Q: The target is a PEP-CTERM/exosortase system-associated acyltransferase from Geobacteraceae: MHTFTDIFHPTDYRMDGIYGLRYKVYCEERGFENPADFPDGIETDEYDKHAVHFATIRNNRIIGTARIILNTGNGFPLEKHATINGDILNSIHRDNIGEISRFAFSKDYRKRLSHKPAPDYQGFAASREAVHSTKAREFESETMIKLYRSIFKECRRKNLTHLIAIMADSLCRLLNRNGITFIPIGPPVNYHGKRTPCICNIERTMLNLKTTHPAIYTQFLS

The starting minibinder is: MEKFEEILKKLIEKEKDEFLKERLKELLEEAKNKDGDSIDNLFTLITAIKELLYYYAFNGDDDDDEIYDLFEEALDILIDRLYKVIEEQ

Modelled complex:
């Protein structure tokens, strides 16, 4: 059984799978979007054609997704929904900024609990060393490491220096806990609950990962 | 492990989605198993808790912050227990 992350171009015929997962999560499970606006059972918006899309695949099914919206010259969606400290974004060339959004993971493909033995203690021994050194968050889901790796490799390929996002505090805390540094760039807003506009300096994150999460860092280089 | 079980009970009480509630009930029963402190069972529990934590972090809203905090605490308890069990060997 293999889990991997692949990159879909917006014209890829497989995009309907991503849009279907977004509909299930955003319209049906969480209620962030009105299902009446999407009668075909696919959740899309105007930014999808200007984005790189990530598909996390398990057993030939899309179980997770995210997207990075690239600069179009018409502003990023985050700037329409939140007040942003203009000095922060104005100091960065817009072609080097991407906006990440539309994280969605399927609950229907979650593994049932298993009593099978753990496959490998070597990864754990490395984690023990990290715990003793206060760098203890290195023991991560293989699925999530592969998603992060694909996102950061694509950022390098596209010459992105920064990712921006409007996210729940819990996601921001999860990413920071995993060595992926997002910092606030404006006050919180009420947009499907409390959301905070944030920025990630990709180079700064890689430096942080090298010291705090060296196993994750190594995955990002390969 | 008693603290971890208390957290699962709180999460089960708070969860409105029947699929996720059943998943949490499965984890609670696994934690009560005689082999609950085995290395294999702790890895299984850690993996399952991480998947749920990611679900709420990626798919969630601000109403999920309390739930995220409970999962984060549960994960820390399991990781600490796992390292203690390995050091005792």
């Amino acid at each position: 059984m293999h889990t991997f992350t692949d990159i879909f171009h917006p014209t890829d015929y497989r995009m309907d799978g991503i849009y279907g997962l977004r509909y299930k999560v955003y319209c049906e499970e969480r209620g962030f979007e009105n299902p009446a606006d999407f009668p075909d059972g696919i959740e899309t918006d105007e930014y999808d054609k200007h984005a790189v899309h990530f598909a996390t695949i398990r057993n030939n099914r899309i179980i997770g997704t995210a997207r990075i919206i690239l600069n179009t010259g018409n502003g990023f969606p985050l700037e329409k929904h939140a007040t942003i400290n203009g000095d922060i974004l104005n100091s960065i060339h817009r072609d080097n900024i991407g906006e990440i959004s539309r994280f969605a993971f399927s609950k229907d493909y979650r593994k049932r609990l298993s009593h099978k033995p753990a496959p490998d203690y070597q990864g754990f021994a490395a984690s023990r060393e990290a715990v003793h050194s206060t760098k203890a968050r290195e023991f991560e889901s293989e699925t999530m490491i592969k998603l992060y790796r694909s996102i950061f490799k694509e950022c390098r390929r596209k010459n992105l220096t920064h990712l921006i996002a409007i996210m729940a505090d819990s996601l921001c805390r999860l990413l920071n806990r995993n060595g992926i540094t997002f910092i606030p760039i404006g006050p919180p807003v009420n947009y499907h609950g409390k959301r905070t506009p944030c920025i990630c300096n990709i180079e700064r994150t890689m430096l942080n990962l090298k010291t705090t999460h060296p196993a994750i860092y190594t995955q990002f280089l390969s | 492990m008693e603290k971890f079980e208390e957290i699962l009970k709180k999460l089960i009480e708070k969860e409105k989605d029947e699929f996720l509630k059943e998943r949490l009930k499965e984890l609670l029963e696994e934690a009560k198993n005689k082999d609950g402190d085995s290395i294999d069972n702790l890895f299984t529990l850690i993996t399952a808790i991480k998947e749920l934590l990611y679900y709420y972090a990626f798919n969630g809203d601000d109403d999920d912050d309390e739930i995220y905090d409970l999962f984060e605490e549960a994960l820390d308890i399991l990781i600490d227990r796992l390292y203690k069990v390995i050091e005792e060997q």

A: All structures and outcomes here are computed predictions, untested by experiment.

Q: If D40E is made in the binder, is the predicted binding stronger or weaker?

A: Neither; it is comparable. The binder's D40, in helix 3, rests against target P117 and hydrogen-bonds to the backbone of target A118. The longer glutamate holds neither contact, which suggests they contribute little. The starting design stays.

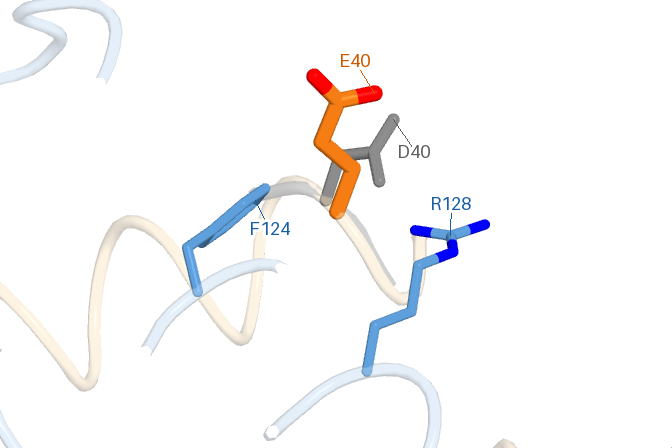
D40E near target F124 and R128, with the old side chain gray (overlaid on the new pose), the new one orange and target residues blue. Dashes in these pictures mark polar contacts in a single prediction; only those that persist from model to model count as bonds in the text.

Q: Relative to the start, is E26N/Y54K modelled as a tighter or looser binder?

A: Far looser. The binder's E26, in helix 2, only grazes the target, but its Y54, in helix 3, hydrogen-bonds to target E140 and packs against M144 and L174. The edited binder cannot be placed reliably. Putting a charge against those hydrophobic residues is a plausible cause, though the two edits are not separated.

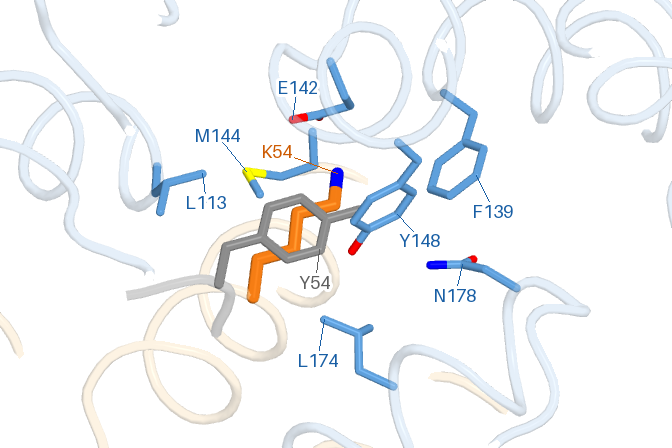
Y54K with target residues including M144, Y148 and L174.

Q: Is D40S/E72K predicted to be favourable or unfavourable for binding?

A: Unfavourable. The binder's E72, in helix 4, forms salt bridges with target R173 and R177; lysine instead brings a positive charge close to R177. Serine at binder position 40 loses the hydrogen bond to target A118. Since D40E loses that harmlessly, the charge reversal is the likelier culprit.

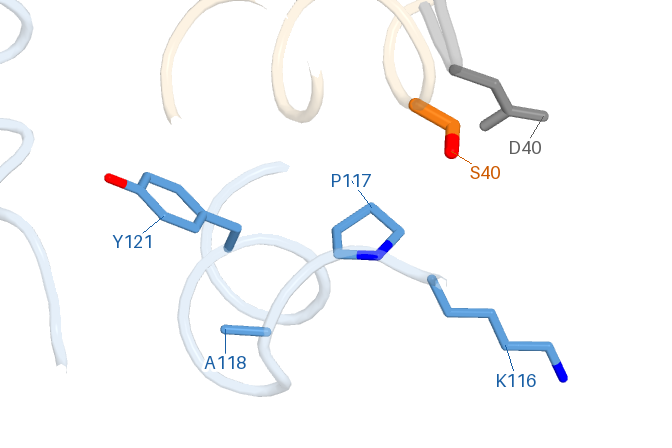
D40S with target K116, P117, A118 and Y121.

Q: Suppose someone swaps in F19Y. Is that an expected upgrade for binding?

A: No, more of a wash. The binder's F19, in helix 2, lies against target K107. Tyrosine keeps that contact and also reaches target D108, to no evident benefit, so phenylalanine stays.

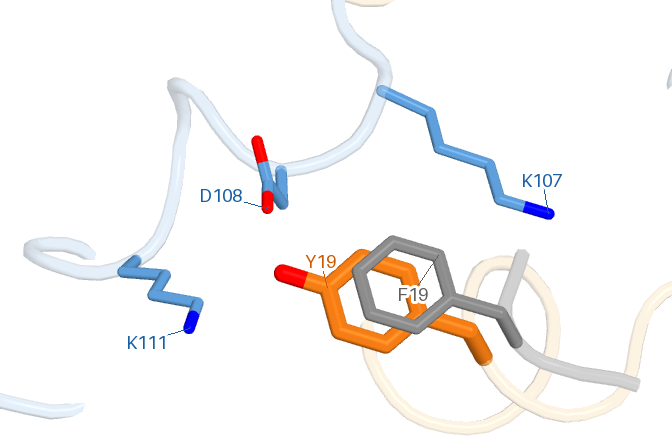
F19Y with target K107, D108 and K111.

Q: Is E51K predicted to be a poorer binder than the start?

A: Yes, a poorer binder. The binder's E51, in helix 3, makes a backbone hydrogen bond to target R110, and with lysine there the binding pose becomes uncertain. This stretch of the target is rich in arginine and lysine, so it may repel another positive charge.

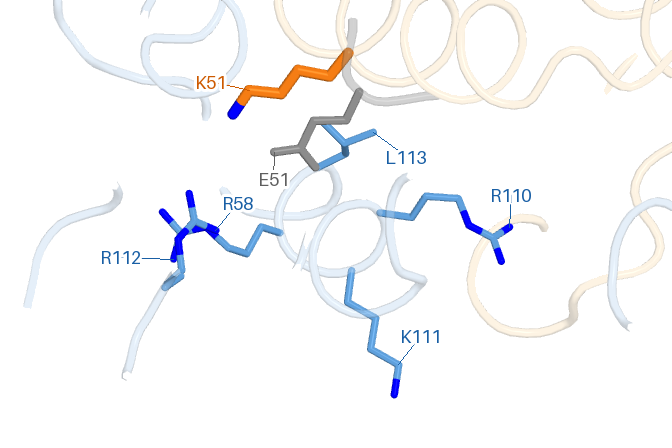
E51K with target residues including R110, K111 and R112.

Q: What happens to predicted binding if we go with D17N/R23S?

A: It improves, making this the best design so far. The binder's loop residue D17 gives up its salt bridge to target K107, and asparagine finds no lasting partner. In helix 2, binder R23 only brushes target K111 and L113, whereas serine settles against R110. Removing a bulky positive side chain beside this basic stretch may help, but neither edit can be credited alone.

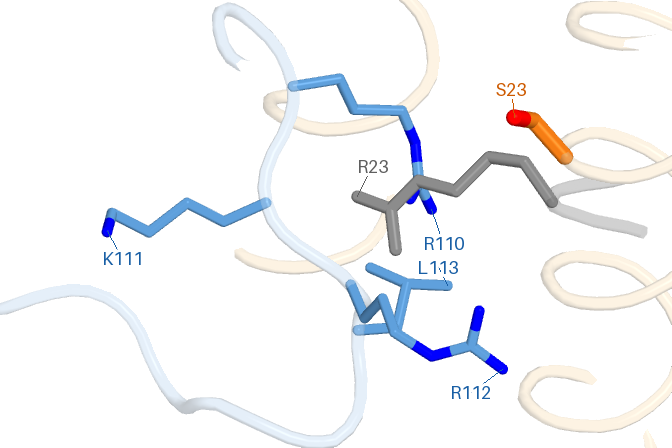
R23S with target R110, K111, R112 and L113.

Q: If E51Q is added, would you expect a stronger or weaker binder?

A: Stronger, by prediction, and the edit is carried forward with D17N/R23S. The binder's E51 now lies against target Y109 and R110. Glutamine keeps the Y109 contact, while binder F19 picks up target R110 and the backbone of binder G60 hydrogen-bonds to target R195. Given the lysine result, a neutral side chain seems to fit better than either charge.

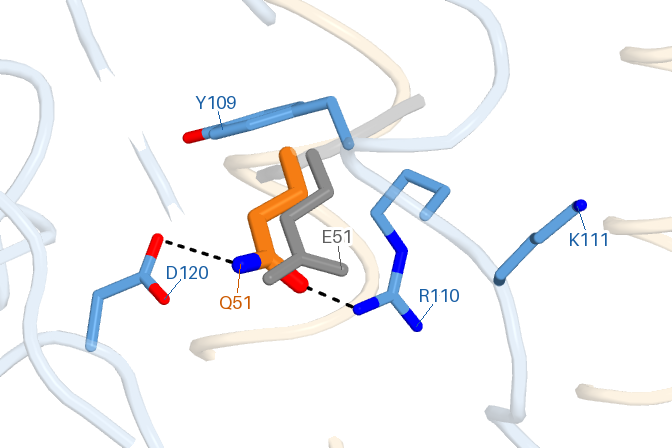
E51Q with target Y109, R110, K111 and D120.

Q: Relative to the best design so far, is I86K modelled as tighter or looser?

A: Looser. The binder's I86, in helix 4, just skims target V131, and lysine makes no stable contact. Along the same helix, binder D76, I79 and Y83 lose contacts with target R177, R137 and A136, respectively. The cost may therefore come indirectly, from how the helix sits.

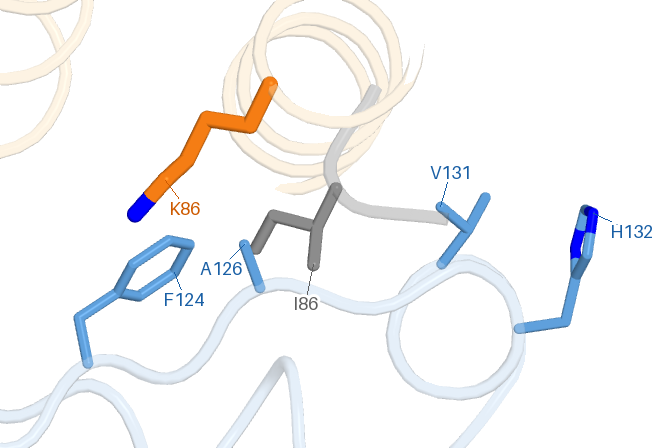
I86K with target F124, A126, V131 and H132.

Q: Do the predictions make N17H favourable or unfavourable for binding?

A: Neither; it looks neutral. The binder's N17 hardly reaches target R30, while histidine rests on it and forms a hydrogen bond. However, binder I46 loses target F139 and binder Y54 loses its packing against target Y148, perhaps cancelling the gain. Asparagine stays.

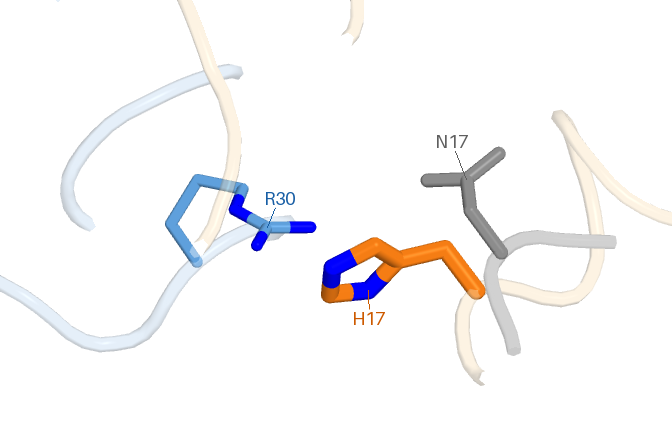
N17H with target R30.

Q: Suppose someone swaps in Y68E/D69W. Is that a predicted upgrade?

A: No, a large downgrade. In helix 4, binder Y68 packs against target S170, R173 and L174 and hydrogen-bonds to the L174 backbone. Glutamate gains a salt bridge to R173 but lets go of L174, while tryptophan removes the bridge from binder D69 to R173. Binder F43 and I46 also lose target F139. The new charge pair apparently cannot cover these losses, though each edit's share is unknown.

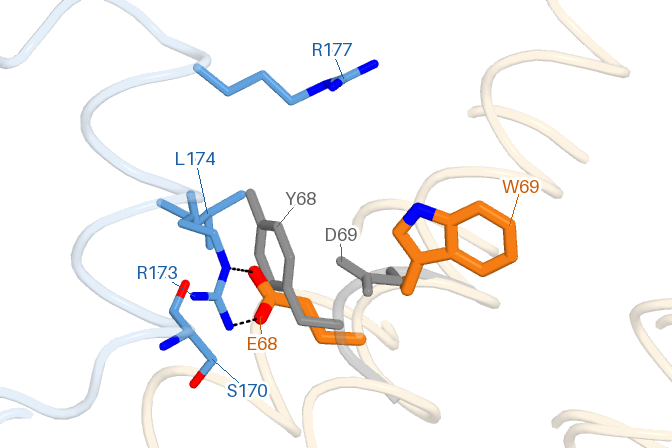
Y68E/D69W with target S170, R173, L174 and R177.

Q: Is K50Q expected to be a poorer binder than the best design so far?

A: No, it is predicted to be better, and the edit is kept. In helix 3, binder K50 forms a salt bridge with target E140 and hydrogen-bonds to the F139 backbone. Glutamine gives up the bridge but bonds to the backbones of both F139 and S141, and packs against F139. Its amide can both donate and accept hydrogen bonds, which may suit this target loop. Binder I79 and Y83 also gain contacts there.

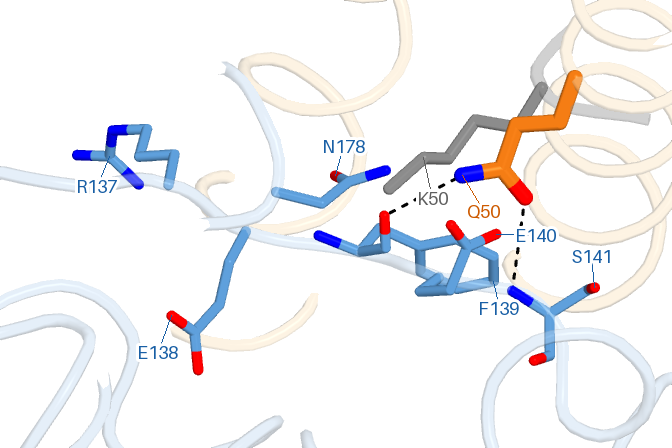
K50Q with target residues including F139, E140 and S141.

Q: What happens to modelled binding with F43V?

A: Nothing really; it is roughly unchanged. The binder's F43, in helix 3, touches target P119, Y121 and F139, while the smaller valine reaches only F139. The other contacts seem dispensable, but without a gain the edit is left behind.

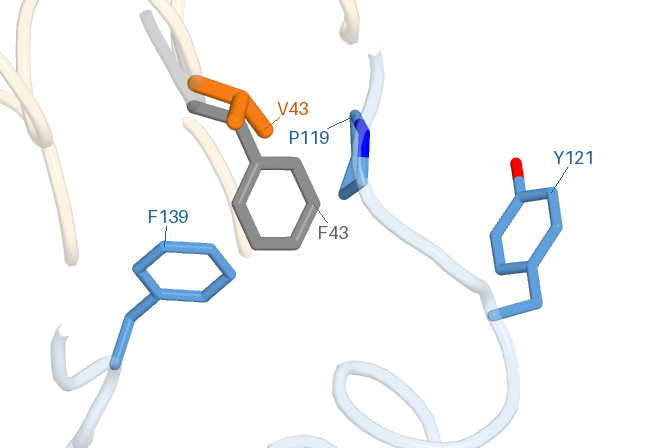
F43V with target P119, Y121 and F139.

Q: If K34W/Y68F is made, is predicted binding stronger or weaker?

A: Weaker. Binder position 34, in a loop, has no lasting target contact as either residue. At binder position 68, phenylalanine preserves the ring's packing but lacks the hydroxyl, and the hydrogen bonds to the backbones of target R173 and L174 disappear. That looks the likelier cause, though this pair cannot establish it.

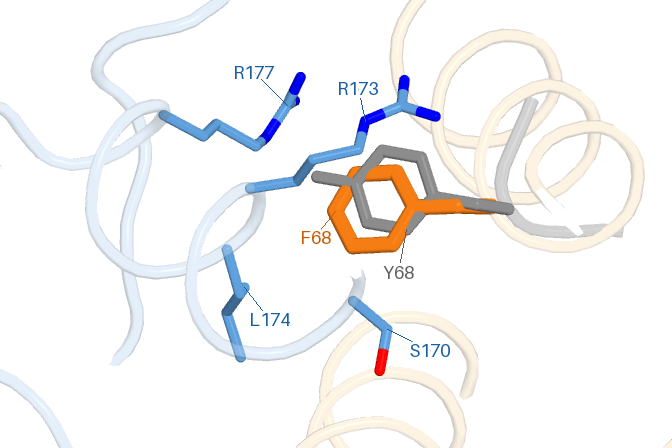
Y68F, from the paired edit, with target S170, R173, L174 and R177.

Q: Is Y68F alone modelled as tighter or looser than the best design so far?

A: Looser. The ring again lies against target S170, R173 and L174 without the backbone hydrogen bonds, and binder Y83 loses its bond to target E138. With the edit isolated, the tyrosine hydroxyl appears to matter in its own right.

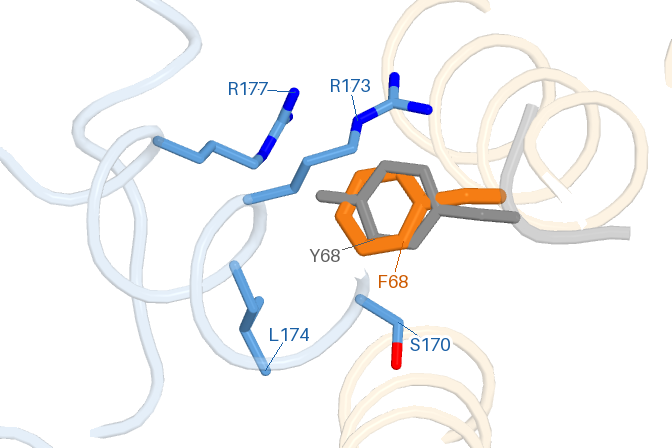
Y68F with target S170, R173, L174 and R177.

Q: Is G60E expected to be favourable or unfavourable for binding?

A: Unfavourable. The binder's G60, in the loop after helix 3, lightly touches target R30 and R195; glutamate only grazes R30. Binder L82 also loses target F139. These contacts explain little, but the turn may need glycine's backbone flexibility.

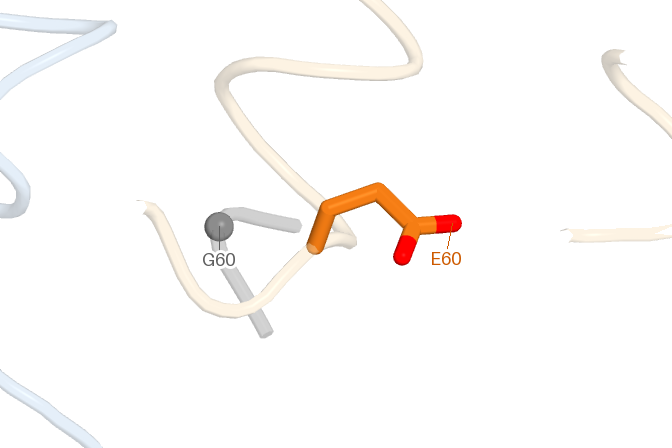
G60E, with the old binder overlaid on the new pose and no target residue near enough to draw.

Q: Suppose someone swaps in E26K/E72D. Does that upgrade predicted binding?

A: No, it is a large downgrade. The binder's E72 bridges target R173 and R177, but the shorter aspartate reaches only R177. Binder E26 brushes target R110, while lysine makes no persistent contact. Lost reach and added positive charge near a basic stretch could both contribute.

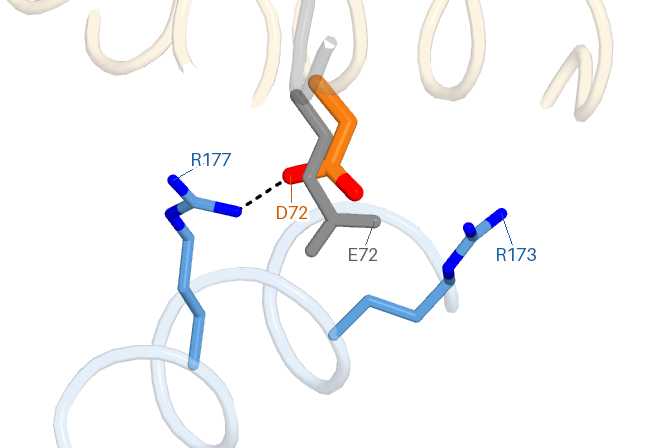
E72D with target R173 and R177.

Q: Which design is best overall?

A: The one carrying D17N/R23S/K50Q/E51Q, which has a confidently modelled interface and is predicted to bind far better than the start: MEKFEEILKKLIEKEKNEFLKESLKELLEEAKNKDGDSIDNLFTLITAIQQLLYYYAFNGDDDDDEIYDLFEEALDILIDRLYKVIEEQ

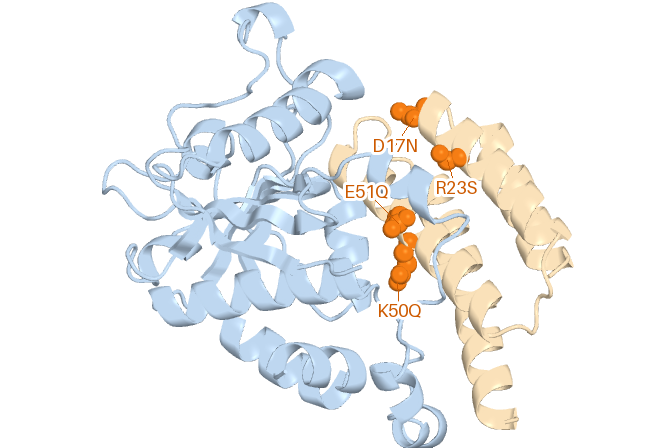
The final complex, with the target pale blue, the binder pale orange and the D17N/R23S/K50Q/E51Q side chains as orange spheres.

Q: What does this target want from a binder?

A: The predictions favour an interface carried by binder helices 3 and 4. Aromatic Y54 and F58 on the binder cover a hydrophobic patch around target M144, although F58's role rests on contacts alone. Binder position 68 does best as tyrosine, offering both a ring and a hydroxyl. Nearby acidic residues pair with target R173 and R177, with glutamate at binder position 72 reaching both. Neutral glutamines are favoured at binder positions 50 and 51, as is the combination of N17 and S23, while positions 19, 40 and 43 each tolerate a substitution.

The predictions argue against lysine at binder positions 51 and 86, glutamate in place of G60, and removing the Y68 hydroxyl. Less certainly, because the evidence comes from paired edits, they also discourage lysine at binder position 54 and reversing or shortening its E72.